The target was a DUF3892 domain-containing protein from Clostridiaceae.

Target sequence: MHRITGVKHDEKGEIVAYRLDNGQVVSKEEGIRLASEGQIEGVRVGTSKKGEKYLRSLPDGKDENNLDNLPEIQ

Starting antibody Fv, with heavy (HC) and light (LC) chains each numbered sequentially: VH: EVQLVQSGAEVKKPGSSVKVSCKASGGSFERHSYSWVRQAPGQGLEWMGGIIVIEGTANYAQKFQGRVTITADESTSTAYMELSSLRSEDTAVYYCARQGINTILAHSWGQGTLVTVSS VL: NFMLTQPHSVSESPGKTVTISCTRSSGSIGSNSVYWYQQRPGSAPTTVIYRDNKRRSGVPDRFSGSIDSSSNSASLTISGLKTEDEADYYCQSGDSSKEIAVFGGGTKLTVL

Computed backbone of the complex, before any changes:
């Protein structure tokens, strides 16, 4: 069971990678796979209008659960 | 910092519809959700519904189900609320509010739009 | 669905402490975050407390929020009351699984 501790965006502002609490950096696709297998705490997989999968934080009103508010990966 | 600018005040007749706009500045429009909240004169805040822009899904308070439609236009960074079959009881200030897609609780508010329903 | 019940009004003297309650009718108050908003006449609401007990930047530390699971309620406490605290106060919570939110009925605070 992991937590996401950072995100990386491309030049268009799309998330392309996540950092986990063990320090590992995974691709967006791998992050989605881990979450769909129940291995990432506090997130779920969403589907956009275009059919693209992405990670959402579970809605609980806490800012630390909003993935867009996590530190950018260096 | 986001700015939420709403359309101007409207006067409507009973039985008509109103569509209020809420333009967001500051980018990331599709990575947020937008709520609509109204306040009748001398009354409290009443949550009407909201939309998750990236998913295109809207959720409504039971009281407004069937009369309210909430939409978003990504190309103009604008959220909309349309209320149909207006009654005098719908006279209120209508606020839009922005939150992240992972919360339903408002943290940024528009200036409000007065809608007056009178014959 | 659920309701949040607040007292219609409260009043207290400057320098004293007031507590505004927010009781949830069904489901646990602790299952979703509680926000508190302040609204002065003619203005849009502003956030005072988020995630139960955290103050928004710029809000004086005499404002505090708490949760009481035994009474299924949230509370906003304002100590050292000042006349500028006179406003309407609303709690809000939600049901994250249905992505809906509910406001309390609001409390008019008078400082006399």
């Amino acid at each position: 069971m992991h937590r996401i501790t950072g995100v990386k965006h491309d030049e268009k502002g799309e998330i392309v990678a996540y950092r986990l609490d063990n320090g590992q950096v995974v691709s967006k696709e791998e992050g989605i796979r881990l979450a769909s297998e129940g291995q990432i705490e506090g997130v779920r997989v969403g589907t956009s209008k275009k059919g693209e999968k992405y990670l959402r934080s579970l809605p609980d009103g806490k800012d630390e659960n909003n993935l867009d508010n996590l530190p950018e990966i260096q | 910092e986001v700015q939420l600018v709403q359309s101007g005040a409207e006067v409507k007749k009973p039985g008509s519809s109103v569509k209020v706009s809420c333009k967001a500045s500051g980018g990331s429009f599709e990575r947020h959700s937008y709520s609509w909240v109204r306040q009748a004169p001398g009354q409290g805040l009443e949550w009407m519904g909201g939309i998750i822009v990236i998913e295109g899904t809207a959720n409504y308070a039971q009281k407004f189900q069937g009369r309210v439609t909430i939409t978003a236009d990504e190309s103009t960074s604008t959220a909309y609320m349309e209320l149909s079959s207006l009654r005098s009881e719908d006279t209120a200030v209508y606020y839009c509010a922005r939150q992240g897609i992972n919360t339903i609780l408002a943290h940024s508010w528009g200036q409000g739009t007065l809608v007056t329903v009178s014959s | 669905n659920f309701m949040l019940t607040q007292p219609h009004s409260v009043s207290e003297s400057p320098g004293k402490t007031v507590t505004i309650s927010c009781t949830r009718s069904s489901g646990s108050i602790g299952s979703n975050s509680v926000y508190w908003y302040q609204q002065r006449p003619g203005s849009a609401p502003t956030t005072v407390i988020y995630r139960d007990n955290k103050r928004r930047s710029g809000v004086p530390d005499r404002f505090s929020g708490s949760i009481d699971s035994s009474s299924n309620s949230a509370s906003l406490t304002i100590s050292g009351l000042k006349t500028e605290d006179e406003a309407d106060y609303y709690c809000q919570s939600g049901d994250s699984s249905k992505e809906i939110a509910v406001f309390g009925g609001g409390t008019k605070l008078t400082v006399l």

All structures and binding outcomes here were computed, with no affinity measurements behind them.

The first variant changed HC asparagine 102 to phenylalanine, in CDR-H3, and predicted binding was reduced. Neither it nor the starting antibody could be placed reliably on the target, so no contact explained the result. The start remained the working design.

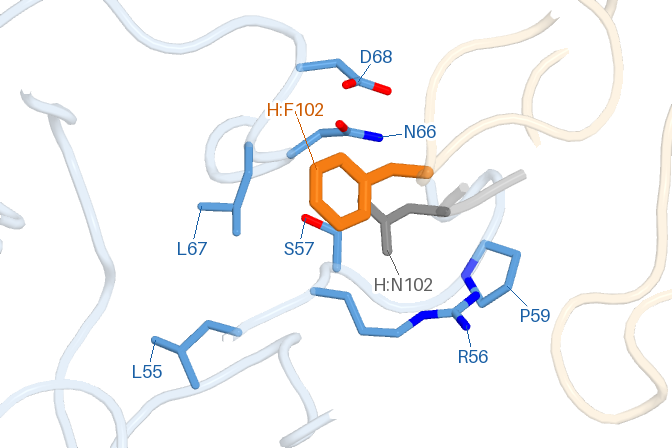
HC asparagine 102 to phenylalanine near target Arg56, Ser57 and Asn66, with the old side chain gray, the new one orange and target residues blue. Each close-up shows one of several predicted models, with close polar atoms joined by dashes; the discussion ignores those that don't recur across predictions.

Changing LC asparagine 32 to phenylalanine in CDR-L1 and LC serine 96 to glycine in CDR-L3 also reduced predicted binding. The binding orientation was still uncertain, leaving the cause unknown, and both edits were dropped.

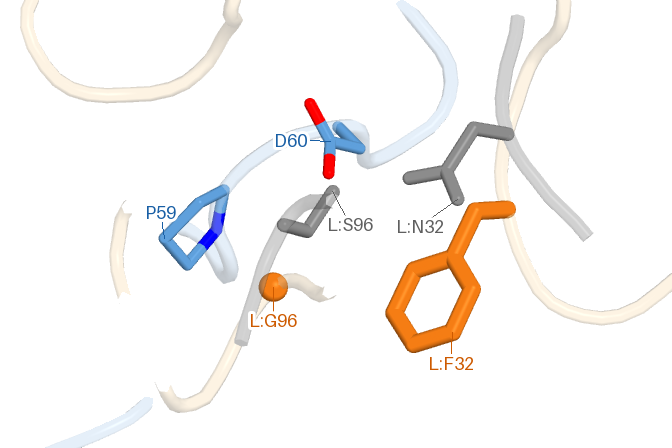
LC asparagine 32 to phenylalanine and serine 96 to glycine, near target Pro59 and Asp60.

With HC serine 33 to aspartate, in CDR-H1, predicted binding improved. The model now settled on a defined complex, in which the new carboxylate formed a salt bridge with Arg56 on a target strand. That charge pair plausibly anchored the antibody. This variant became the working design.

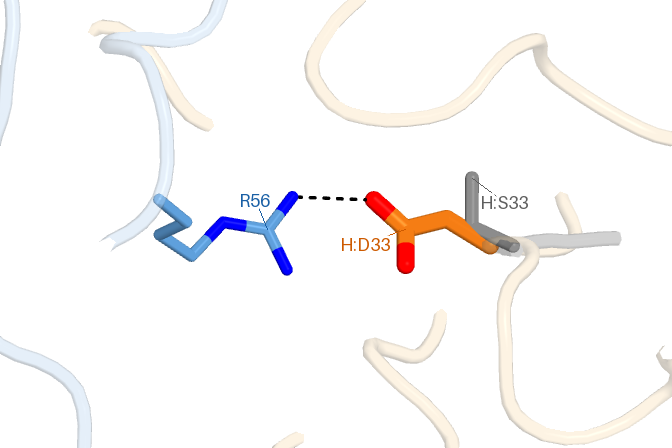
HC serine 33 to aspartate, beside target Arg56.

The next variant combined HC isoleucine 54 to phenylalanine in CDR-H2 with HC isoleucine 101 to lysine in CDR-H3, and predicted binding improved greatly. The phenylalanine kept a backbone hydrogen bond with target Lys49 and lay against target Ser48 as well as Tyr54. The lysine grazed target Gly61, Asn66, Asp68 and Asn69, where isoleucine had made no lasting contact.

Elsewhere, HC Asn102 gained backbone hydrogen bonds with target Asp60 and Gly61, and HC Glu55 reached target Thr47, although HC Arg31 lost a bond to target Gly13. A broader ring and a positive charge near an acidic patch may both have helped, but this variant could not separate them. Both were carried forward.

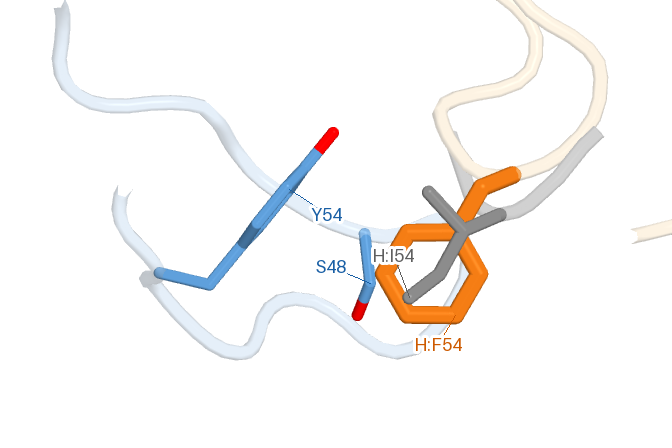
HC isoleucine 54 to phenylalanine, beside target Ser48 and Tyr54.

LC asparagine 32 to lysine, paired with LC arginine 51 to lysine in CDR-L2, reduced predicted binding. Both lysines formed salt bridges with target Asp63, but the arginine had already supplied one. The asparagine's packing against target Asp60 disappeared, as did HC Asn102's contacts with target Asp60 and Asn66. The extra charge pair apparently did not repay those losses.

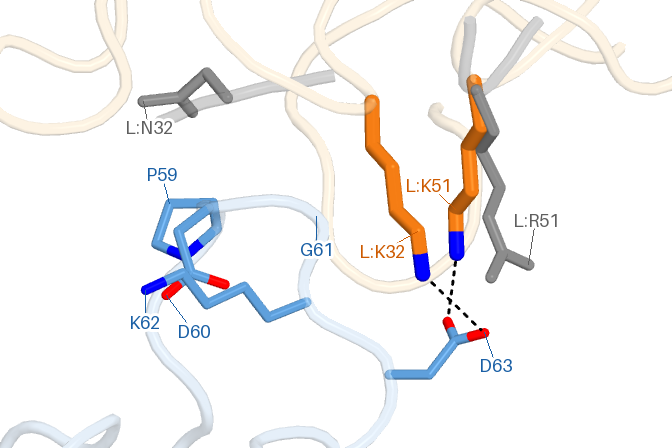
LC asparagine 32 to lysine and arginine 51 to lysine, near target Pro59 through Asp63.

Two CDR-H2 edits, HC valine 53 to tryptophan and HC glutamate 55 to asparagine, sharply reduced predicted binding. The complex could no longer be modelled with confidence. The valine had only brushed target Lys49, whereas the glutamate had formed a salt bridge with target Arg44 and a hydrogen bond with target Tyr54. Lost charge, added bulk or both could have been responsible.

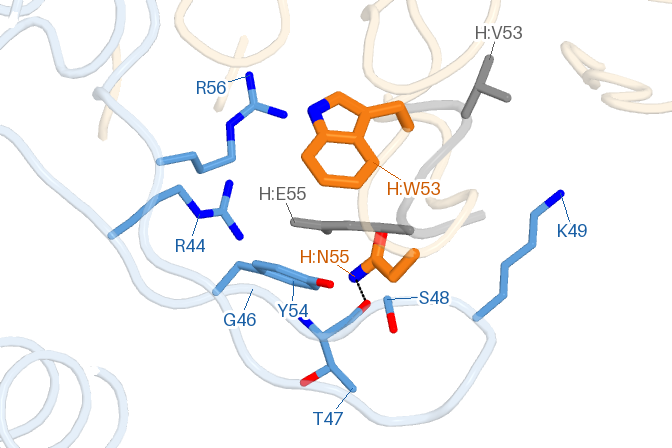
HC valine 53 to tryptophan and glutamate 55 to asparagine, near target Arg44, Lys49 and Tyr54.

In CDR-L1, LC serine 31 to aspartate and LC serine 33 to aspartate greatly reduced predicted binding. LC position 31 stayed peripheral, while LC position 33 switched its backbone hydrogen bond from target Asp60 to Pro59. New hydrogen bonds appeared, but HC Asn102 lost its backbone pairing with target Asp60 and Gly61. Added negative charge near target Asp60 may have displaced this loop.

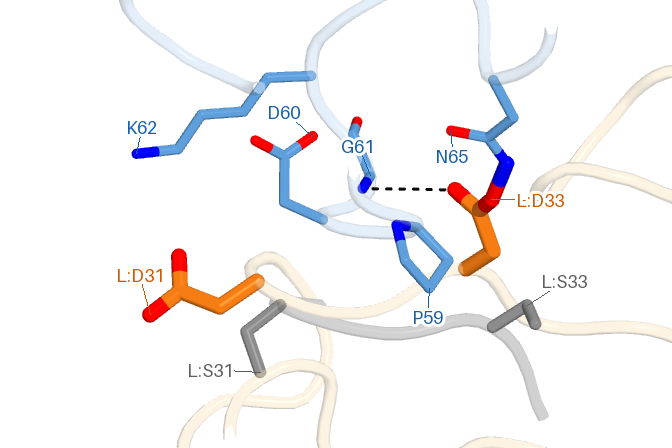
LC serine 31 to aspartate and serine 33 to aspartate, near target Pro59 through Lys62 and Asn65.

When HC threonine 103 to isoleucine accompanied HC isoleucine 104 to phenylalanine, predicted binding was reduced. HC position 103 lost its faint contact with target Pro59 and Gly61, while the phenylalanine still rested on that proline. Neighbouring HC Asn102 lost its hydrogen bonds to the target backbone from Asp60 to Lys62, suggesting that the bulkier CDR-H3 fitted less well.

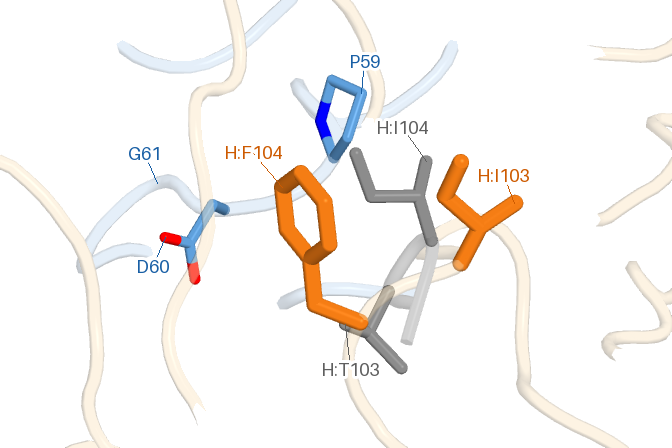
HC threonine 103 to isoleucine and isoleucine 104 to phenylalanine, near target Pro59, Asp60 and Gly61.

On its own, HC phenylalanine 54 to leucine reduced predicted binding. Leucine retained the contacts with target Ser48, Lys49 and Tyr54, though LC Ser96 parted from target Leu58. The flat aromatic ring probably covered this surface better than a branched side chain.

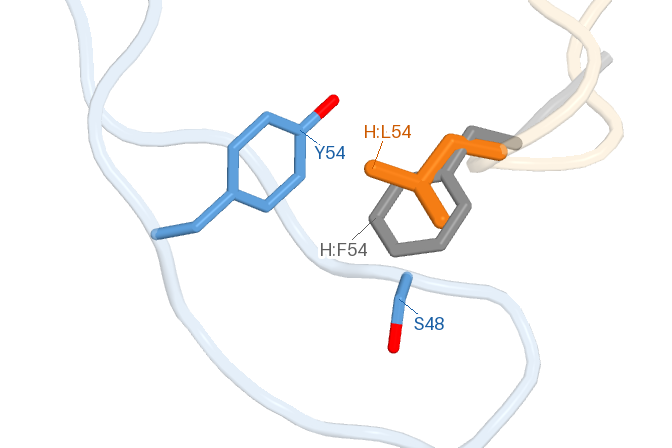
HC phenylalanine 54 to leucine, beside target Ser48 and Tyr54.

Lengthening HC asparagine 102 to glutamine reduced predicted binding too. Asparagine had hydrogen-bonded to the target backbone from Asp60 to Lys62 and packed against target Asn66, whereas glutamine merely skimmed target Glu64 and Asn65. The salt bridge from LC Arg51 to target Asp63 also vanished. One extra methylene seemed enough to upset the fit.

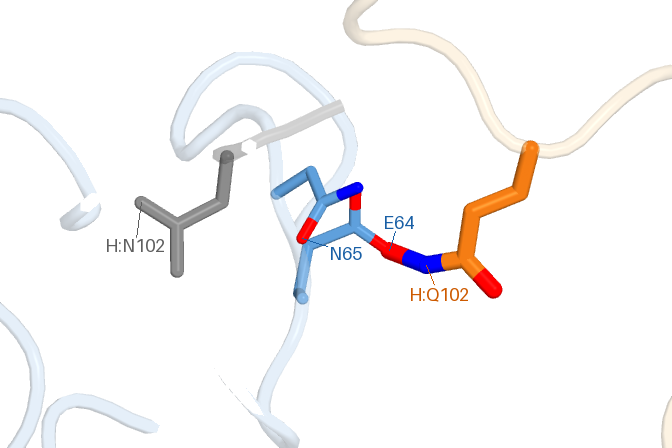
HC asparagine 102 to glutamine near target Glu64 and Asn65, with the old binder overlaid on the new pose.

HC phenylalanine 54 to leucine was then combined with HC lysine 101 to isoleucine, and predicted binding was greatly reduced. Leucine again kept the local contacts, but HC Asn102 lost its backbone bonds with target Asp60 and Gly61. Since the drop exceeded that for leucine alone, the lysine appeared to matter despite its marginal contacts, perhaps through attraction to target Asp68. The working design kept HC Phe54 and Lys101.

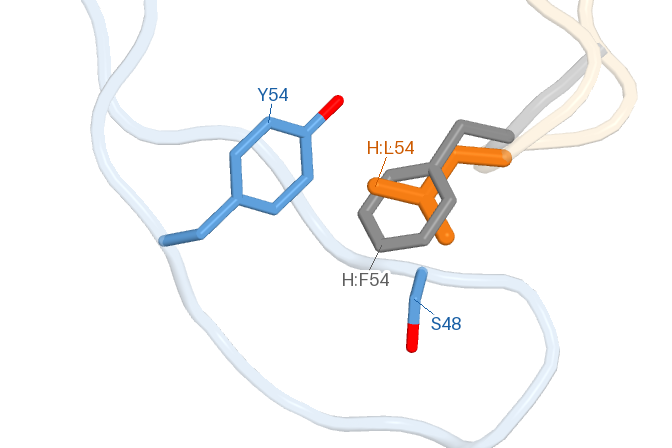
HC phenylalanine 54 to leucine in the paired variant, beside target Ser48 and Tyr54.

Together, HC isoleucine 104 to leucine and LC serine 97 to tyrosine improved predicted binding. Leucine stayed against target Pro59, and the CDR-L3 tyrosine reached target Leu58, where serine had lacked a stable partner. HC Thr103 settled onto target Gly61, and LC Asn32 and Ser33 gained hydrogen bonds to the target backbone. Closer packing around this loop apparently outweighed losses that included a salt bridge from LC Asp52 to target Lys62. Both edits entered the working design, their separate contributions unresolved.

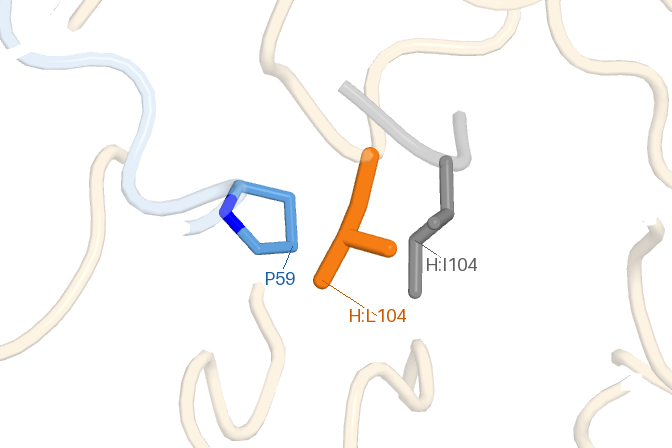
HC isoleucine 104 to leucine, beside target Pro59.

After HC aspartate 33 to tyrosine and HC threonine 103 to leucine, predicted binding was strongly reduced. No dependable arrangement of the complex remained. Removing the salt bridge to target Arg56 was a plausible cause, but crowding at target Gly61, where the threonine had sat, could also have contributed.

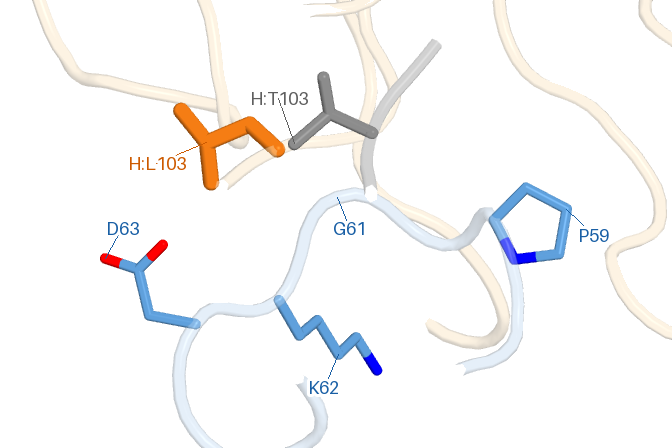
HC threonine 103 to leucine, near target Pro59, Gly61, Lys62 and Asp63.

Shortening LC glutamate 99 to aspartate, in CDR-L3, greatly reduced predicted binding. Glutamate had formed a salt bridge with target Arg44 and packed against target Pro59, while aspartate only grazed the proline. With the charge preserved, insufficient reach was the likely explanation.

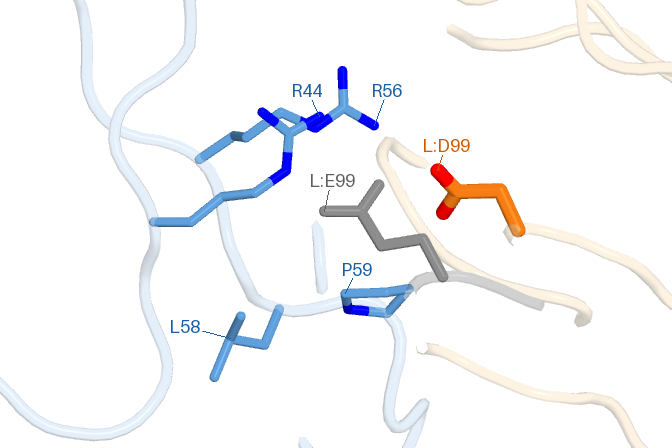
LC glutamate 99 to aspartate, near target Arg44, Arg56, Leu58 and Pro59.

A variant carrying HC phenylalanine 54 to threonine and HC asparagine 102 to tyrosine showed much reduced predicted binding. Threonine kept the same partners but offered less surface. Tyrosine lay against target Ser57 and Asp68, giving up the asparagine's hydrogen bond to target Asn66. Either edit could have hurt, given the earlier replacements of these residues.

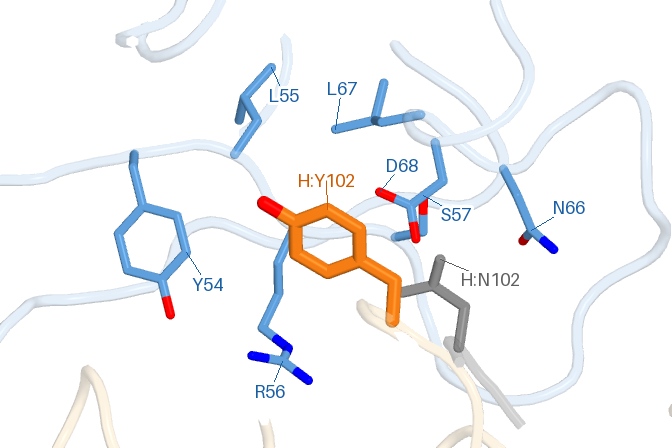
HC asparagine 102 to tyrosine, near target Ser57, Asn66 and Asp68.

The single edit HC leucine 104 to threonine reduced predicted binding. Contact with target Pro59 survived, but HC Thr103 left target Gly61, and LC Asn32 and Ser33 each lost a hydrogen bond to the target backbone. The larger, nonpolar leucine probably held the loop better for its neighbours.

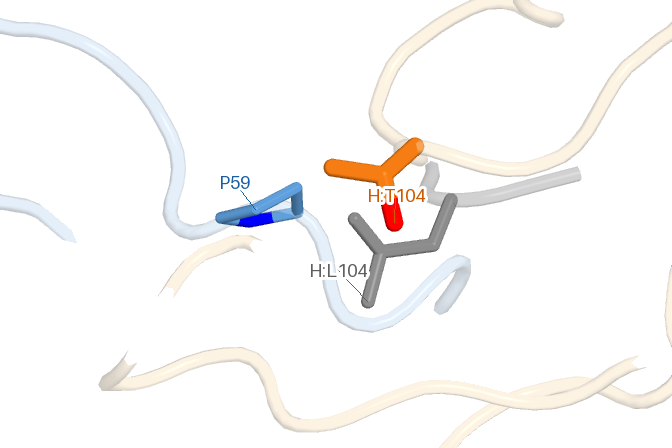
HC leucine 104 to threonine, beside target Pro59.

With HC lysine 101 to tyrosine and LC serine 31 to arginine, predicted binding was reduced. Tyrosine added hydrogen bonds to target Asn66 and Asp68, while arginine stayed at the fringe near target Asp60 and Lys62. However, HC Thr103, LC Asn32 and LC Ser33 each lost a contact with the target loop, which seemingly cost more than the new bonds returned.

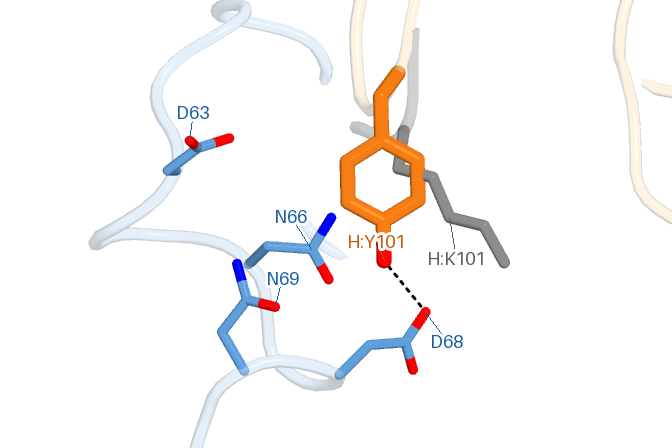
HC lysine 101 to tyrosine, near target Asp63, Asn66, Asp68 and Asn69.

The best design came from the twelfth variant, with a confidently modelled interface and greatly improved predicted binding over the start. It carried HC serine 33 to aspartate, isoleucine 54 to phenylalanine, isoleucine 101 to lysine and isoleucine 104 to leucine, plus LC serine 97 to tyrosine.

Final design: VH: EVQLVQSGAEVKKPGSSVKVSCKASGGSFERHDYSWVRQAPGQGLEWMGGIIVFEGTANYAQKFQGRVTITADESTSTAYMELSSLRSEDTAVYYCARQGKNTLLAHSWGQGTLVTVSS VL: NFMLTQPHSVSESPGKTVTISCTRSSGSIGSNSVYWYQQRPGSAPTTVIYRDNKRRSGVPDRFSGSIDSSSNSASLTISGLKTEDEADYYCQSGDSYKEIAVFGGGTKLTVL

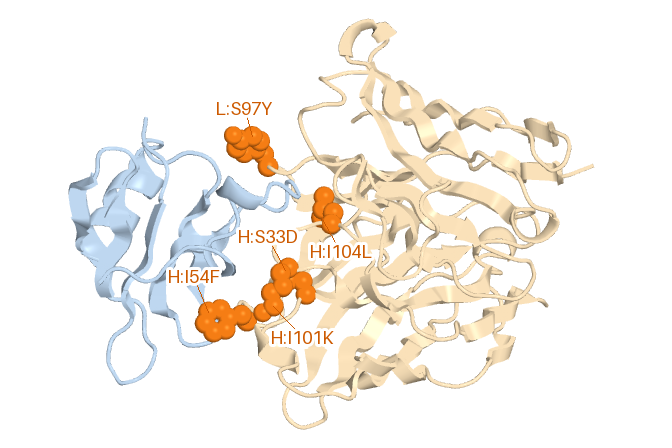
The final complex, with the target pale blue, the binder pale orange and side chains differing from the start as orange spheres.

Along the target's strands, the predictions favored acidic partners for the arginines: HC Asp33 for target Arg56, and HC Glu55 and LC Glu99 for target Arg44, with glutamate's full length at LC position 99. They also preferred aromatic HC Phe54 against target Ser48 and Tyr54.

Around the target loop from Leu58 to Lys62, they favored the combined packing of HC Leu104 and LC Tyr97, with compact polar residues at HC Asn102, HC Thr103, LC Asn32 and LC Ser33. Positive charge appeared to suit the adjoining acids, with LC Arg51 at target Asp63 and HC Lys101 near target Asp68. The predictions weighed against removing the binder's anchoring acids, shrinking HC Phe54, enlarging HC Asn102 or adding paired acids to CDR-L1, and against new contacts that came at the expense of the hold on this loop.